The site on UPF0235 protein LFW2832_01006, from Candidatus Micrarchaeota, posed a mixed chemical problem: a binder had to cover nonpolar helical side chains, satisfy the backbone of an exposed strand edge and accommodate a lysine-rich rim. The binder was a nanobody, numbered here sequentially along its chain. All structures and effects on binding came from computational prediction, not from laboratory measurement.

Target sequence: MIILVSVVPDSKKFSISVKDNRLKIHLESPPENNKANVELITKLSKILGKKVQLISGHRSKHKKLAIDISEGEWNIFLKNI

Starting nanobody: QVQLQESGGGLVQAGDSLRLSCAASGRGFFIKAMGWFRQAPGKEREFVAGIGILTGETHYADFVKGRFTISRDNVKNTVYLQMNSLKPEDTAVYYCAAIVVSLSGDTDPPIRYWGQGTQVTVSS

Folding the sequences together gives this model.
């Protein structure tokens, strides 16, 4: 399933919130050297227990993710956070 | 934080049914799994049943297979334990448990939370 997220690197702490059915994710890592992207993929994958891949937006705050999750499971996640 | 509230316990006769409920509440977390444990007087707390919140996959202890059914209502953030054909040996305090991941700060490792427990007493 393709998921759109917004990220904020260089944050004081990691956090996830939902706005208009879209994730906004604060990352502690800097954007440089792929560090923020690695943190995003690693932490989101652990939270969901699902495979997460970055499809596009490697250098953008707006990213497309491929998540091995059904639409029903995604809606459950969004309603429970 | 995470709060778990059990209900539905009570005193019943052998062969009767009961339905336990556990409602989860709180903010800033994601519940990965919920389940039930029980503890009889003088015994260790033992696993009864569990369910994955995203997948709906269920797991049961061998001693309760076929008599108990775990289910979920993700709209209400509630899990249920339907207990049929109750026996005196099922007499225990039943505890709701949740495996929880924080959505802020340190998200690893997952943490287990417990409810206060609900008494189930099955008379012969």
């Amino acid at each position: 399933m393709i998921i759109l997220v917004s990220v904020v690197p260089d944050s004081k702490k990691f956090s996830i919130s939902v706005k208009d059915n879209r994730l906004k994710i604060h990352l502690e890592s800097p954007p440089e050297n792929n560090k923020a992207n690695v943190e995003l993929i690693t932490k989101l994958s652990k939270i969901l227990g699902k495979k997460v891949q970055l499809i596009s937006g490697h250098r953008s705050k707006h990213k497309k993710l491929a998540i091995d999750i059904s639409e029903g499971e995604w809606n459950i996640f969004l309603k429970n956070i | 934080q995470v709060q778990l509230q059990e209900s539905g316990g009570g005193l019943v006769q052998a062969g009767d049914s009961l339905r336990l409920s556990c409602a989860a509440s709180g903010r800033g977390f994601f519940i990965k799994a919920m389940g039930w444990f029980r503890q009889a007087p003088g015994k260790e707390r033992e696993f009864v049943a569990g369910i994955g919140i995203l997948t709906g996959e269920t797991h049961y202890a061998d001693f309760v297979k076929g008599r108990f059914t775990i289910s979920r209502d993700n709209v209400k953030n509630t899990v249920y334990l339907q207990m049929n054909s109750l026996k005196p040996e099922d007499t225990a305090v039943y505890y709701c448990a949740a495996i929880v991941v924080s959505l802020s700060g340190d998200t690893d490792p997952p943490i287990r939370y417990w409810g206060q427990g609900t008494q189930v007493t099955v008379s012969s």

In the starting model, CDR3 residues Leu103 and Gly105 formed backbone hydrogen bonds with target Ile16 and Phe14, respectively. Binder Val101, Leu103 and Thr107 surrounded target Ile47, and Asp108 formed a salt bridge with target Lys46. Phe30 in CDR1 and Leu54 in CDR2 covered the patch around target Phe77. Each mutant was made from the current lead, initially this design, and its substitutions were kept only if it took the lead.

Ile99Asp/Thr107Ser, applied to CDR3, yielded a predicted binder equivalent to the current lead, which was retained. Position 99 had no lasting target contact in either form. Serine, lacking threonine's methyl group, lost the packing against target Phe14 and Ile47, apparently at little cost.

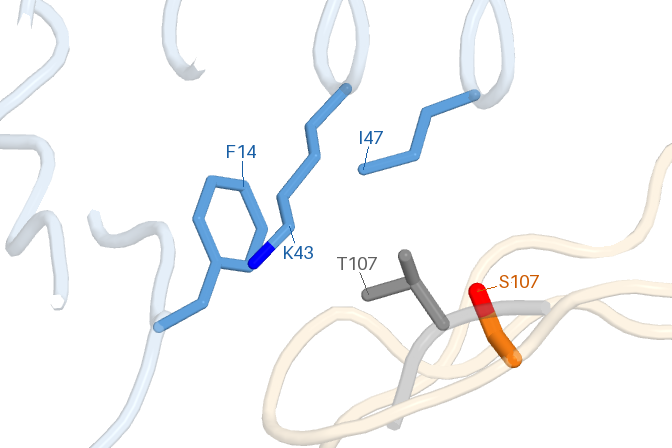
Thr107Ser beside target Phe14, Lys43 and Ile47, with the old side chain gray, the new one orange and target residues blue. Only one of the repeated predictions is pictured each time, with dashes for its possible hydrogen bonds; the text follows the consensus of the predictions, so the two can differ.

The Ile53Val/Thr55Ser form was predicted to perform better and became the current lead. Both CDR2 side chains shrank: residue 53 still grazed target Ile76, while residue 55 stayed near Glu73 but left Lys50. Framework Asn74 gained a backbone hydrogen bond to target Asn80, so the benefit may have been indirect.

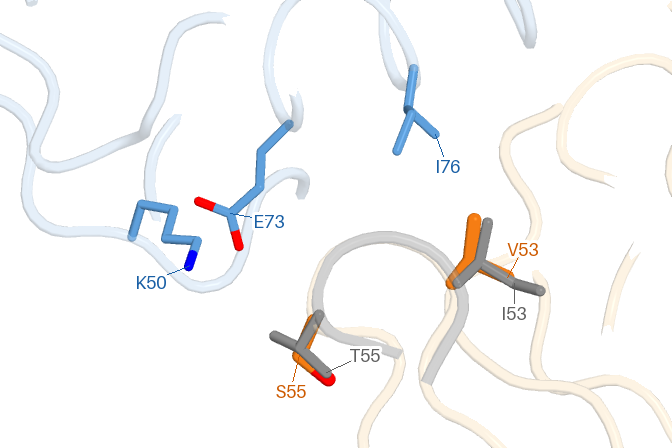
Ile53Val and Thr55Ser with target Lys50, Glu73 and Ile76.

With Ser55Trp/Ser104Asn, computed binding came out far weaker. Binder Ser55 had brushed target Glu73 and Ser104 had rested on target Ser15, but the mutant could not be placed reliably, leaving the cause uncertain.

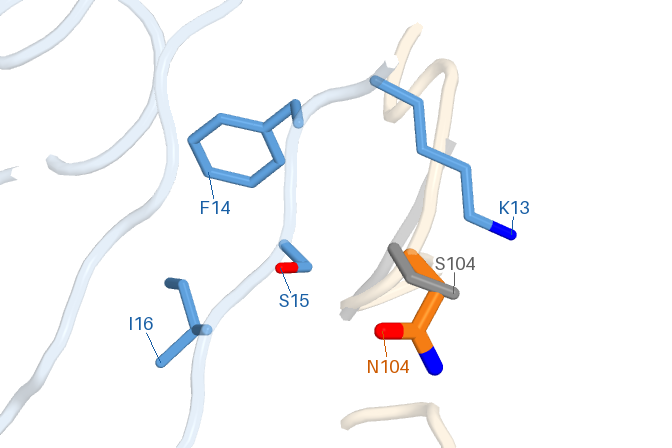
Ser104Asn with target Lys13, Phe14, Ser15 and Ile16.

Ser55Asn/Gly105Val yielded a far looser binder in the prediction. Asn55 remained marginal, whereas Val105 lost glycine's backbone bond to target Phe14. Binder Ser104 and Thr107 also came away from target Ser15 and Phe14, although Asp106 gained contact with target Lys43. A branched side chain may have distorted the turn that glycine allowed.

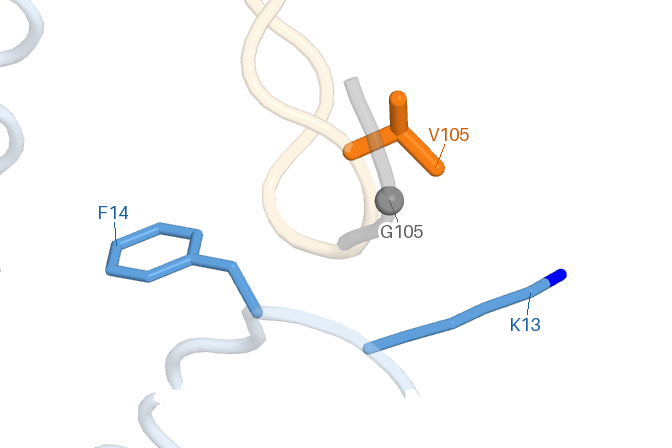
Gly105Val with target Lys13 and Phe14.

The Ile99Ser/Val101Ile/Ser104Val form was predicted to perform far worse than the current lead. Binder Val101 and Ser104 had lain against target Ile47 and Ser15, but no dependable complex emerged to show what these CDR3 changes did.

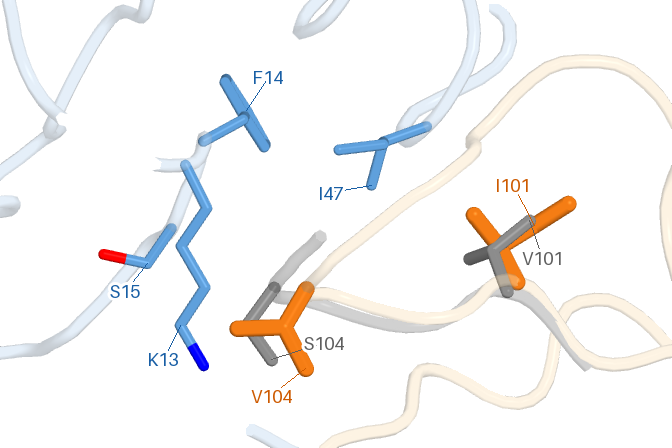
Val101Ile and Ser104Val, laid onto the earlier pose, with target Phe14, Ser15 and Ile47.

With Ser55Asp/Ser104Val, modelled binding came out stronger, and this mutant took the lead. Asp55, like serine, only skimmed target Glu73. Val104 traded packing on target Ser15 for glancing contact with Phe14 and Ser15, and binder Asn74 lost its bond to target Asn80. These contacts did not explain the gain.

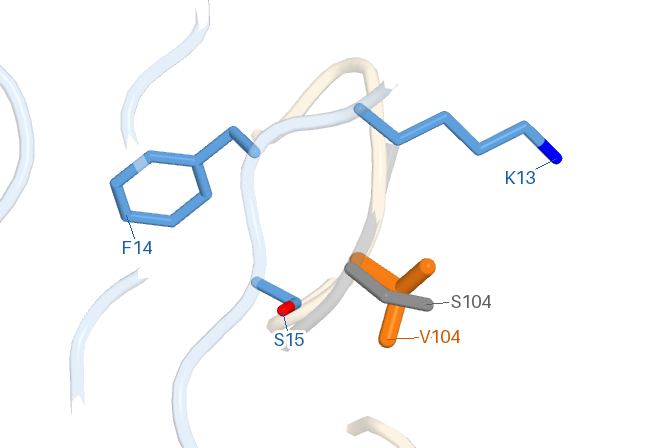
Ser104Val with target Lys13, Phe14 and Ser15.

Val101Ile/Thr107Val/Pro109Glu yielded a tighter predicted binder and was carried forward. The longer Ile101 reached target Lys46 as well as Ile47. Val107, with a methyl in place of threonine's hydroxyl, kept target Phe14 and Ile47, added packing against Lys43 and Lys46, and made a backbone hydrogen bond to Lys46. Where proline had made no steady contact, Glu109 took over the salt bridge from Asp108.

Elsewhere, binder Lys32 bonded to the backbone of target Ile47, and binder Asp106 approached the like-charged target Glu28. Lysine offers a nonpolar stem as well as a charged tip, and engaging both plausibly helped, though no substitution could be credited alone.

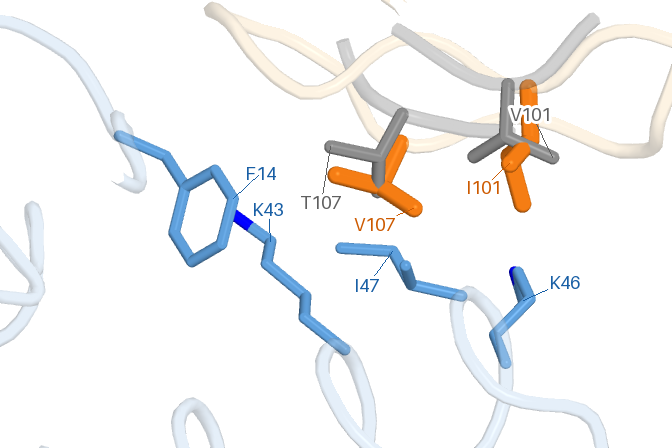
Val101Ile and Thr107Val with target Phe14, Lys43, Lys46 and Ile47.

The Phe29Tyr/Val107Thr form performed worse in the prediction. Either ring at CDR1 position 29 only grazed target Asn80. Thr107 held target Phe14 but gave up Lys43, Lys46 and Ile47, suggesting that a hydroxyl suited this patch less well, even though Asp108 regained its salt bridge.

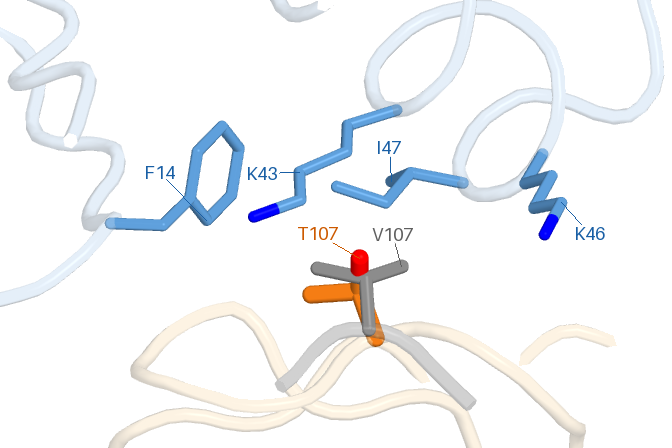
Val107Thr with target Phe14, Lys43, Lys46 and Ile47.

With Phe29Glu/Ser102Gly, predicted binding came out far weaker, and no trustworthy arrangement was found. The original residues had scarcely met target Asn80 and Ile47, respectively, so losing a ring or adding a flexible glycine may instead have unsettled the binder's own loops.

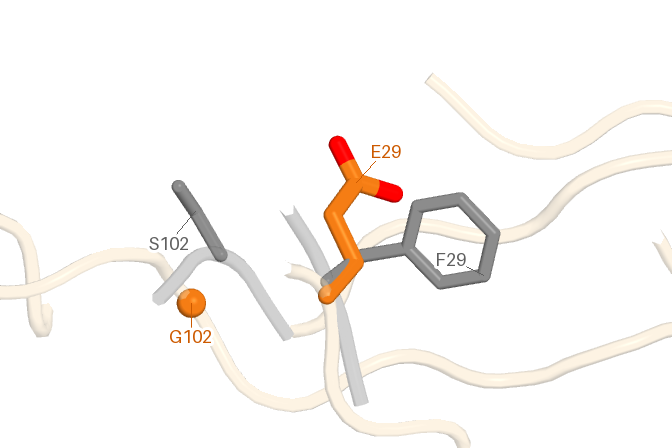
Phe29Glu and Ser102Gly, laid onto the earlier pose, with no target residue near enough to draw.

Phe29Tyr/Ile101Val/Val107Thr yielded a looser modelled binder. Tyr29 again stayed peripheral. Val101 and Thr107 both kept target Ile47 but lost Lys46, and binder Lys32 lost its bond to Ile47. The returning Asp108 salt bridge again seemed insufficient to offset reduced packing.

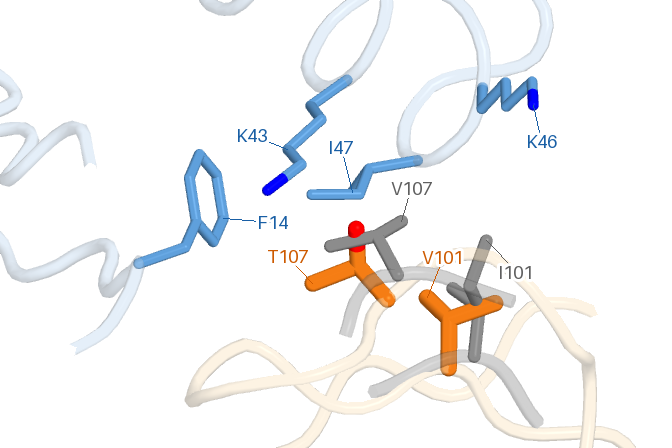
Ile101Val and Val107Thr with target Phe14, Lys43, Lys46 and Ile47.

The Gly105Glu/Asp108Asn form was computed to perform far worse. Glu105 preserved the backbone bond to target Phe14 and added contact with Lys13, but binder Val107 lost its hydrogen bond to target Lys46. Residue 108 still brushed that lysine, now without a complementary charge. Either loop strain or the lost charge could have contributed.

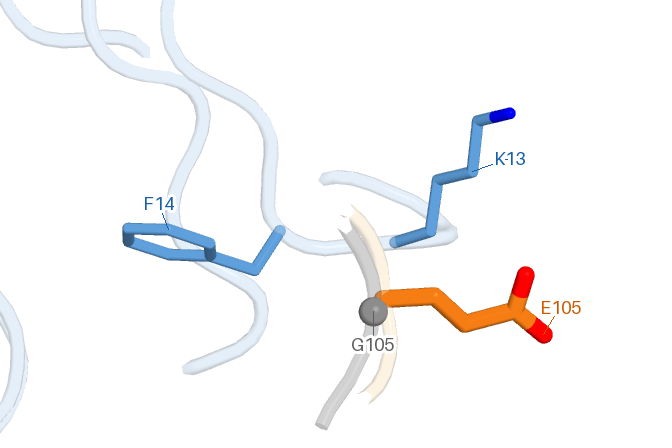
Gly105Glu with target Lys13 and Phe14.

With Phe29Leu/Phe30Ile, expected binding came out far weaker, and the complex could not be modelled with confidence. Binder Phe29 had been peripheral, but Phe30 had covered target Phe77, Asn80 and Ile81, a surface that a smaller, branched side chain might fill poorly.

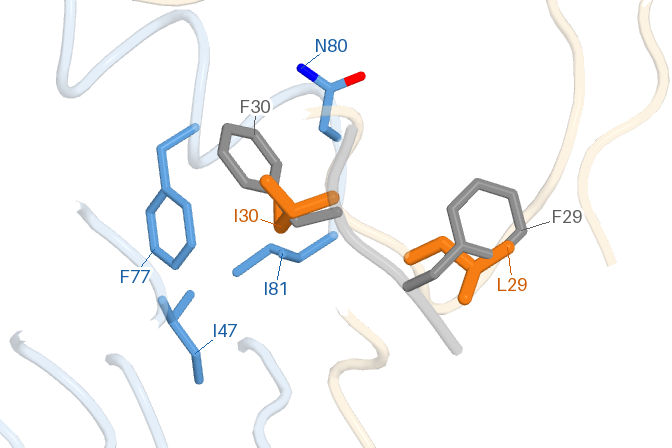
Phe29Leu and Phe30Ile with target Ile47, Phe77, Asn80 and Ile81.

Ile101Leu/Gly105Trp yielded a much looser predicted binder, with no reliable placement. Ile101 had lain against target Lys46 and Ile47, and Gly105 had paired with the backbone of target Phe14, where the loop perhaps could not accommodate an indole.

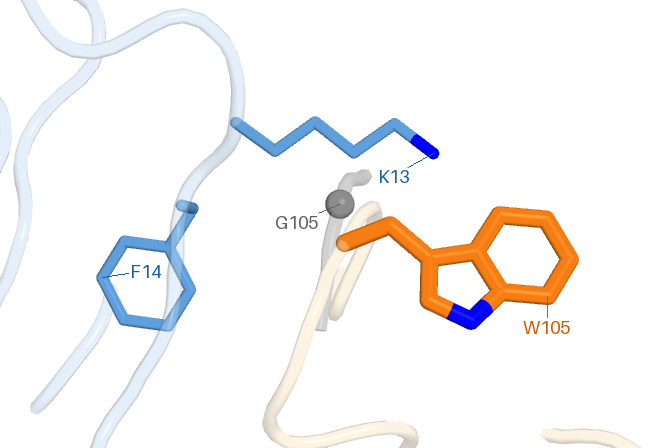
Gly105Trp with target Lys13 and Phe14.

The Lys32Leu/Gly52Asp form was predicted to perform far worse. Lacking an amino group on its side chain, Leu32 merely grazed target Ile47, whose backbone lysine had bonded. Position 52 still made no steady contact, but binder Asp55 now lay close to target Glu73, so repulsion may have compounded the lost bond.

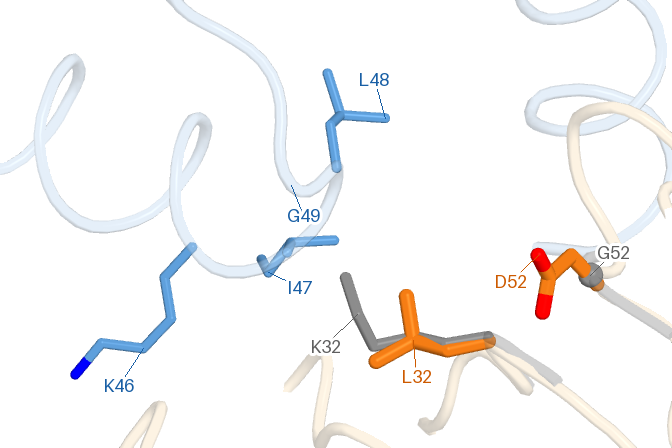
Lys32Leu and Gly52Asp with target Lys46, Ile47, Leu48 and Gly49.

With Ile101Leu/Val107Met, computed binding came out far weaker. Leu101 lost target Lys46 and Met107 lost target Lys43, though their other contacts survived. Binder Leu54 left target Glu73, while Asp108 gained a backbone bond to target Lys46. These modest changes hardly explained so large a drop, but shape seemed to matter beyond hydrophobicity.

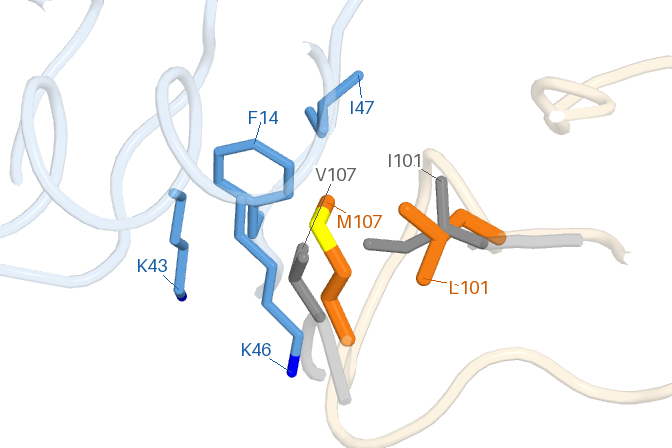
Ile101Leu and Val107Met with target Phe14, Lys43, Lys46 and Ile47.

Phe30Ile/Gly105Gln/Val107Trp yielded a far looser binder in the prediction. It removed the ring lying against target Phe77 and added bulk at positions that had met target Phe14. Without a credible complex, the cause remained unresolved.

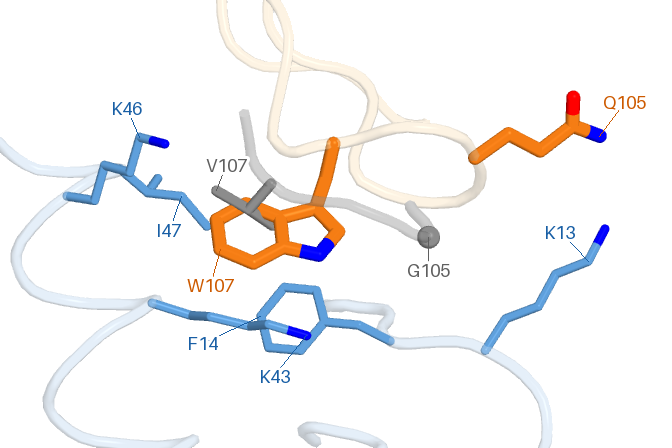
Gly105Gln and Val107Trp with target Lys13, Phe14, Lys43, Lys46 and Ile47.

The best design overall was Ile53Val/Thr55Asp/Val101Ile/Ser104Val/Thr107Val/Pro109Glu, which had a confidently modelled interface and was predicted to bind far better than the starting nanobody.

Final sequence: QVQLQESGGGLVQAGDSLRLSCAASGRGFFIKAMGWFRQAPGKEREFVAGIGVLDGETHYADFVKGRFTISRDNVKNTVYLQMNSLKPEDTAVYYCAAIVISLVGDVDEPIRYWGQGTQVTVSS

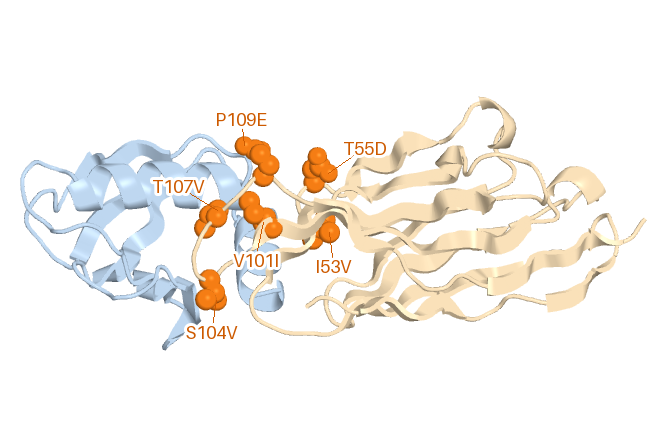
The whole final complex, with the target pale blue, the binder pale orange and side chains that differ from the start as orange spheres.

Taken together, the predictions favored β-branched, nonpolar side chains at binder positions 101 and 107, isoleucine and valine respectively, against target Lys46 and Ile47, with an acid such as Glu109 meeting the lysine's charge. They favored keeping Leu103 and Gly105 paired with the target backbone, aromatic Phe30 and aliphatic Leu54 against target Phe77, and Lys32 as a hydrogen-bond donor. They disfavored mutants that put a side chain at 105, removed the CDR1 rings or Lys32, or placed leucine at 101 or a polar or bulkier residue in place of Val107. Because substitutions always came in combination, each of these preferences remained an inference.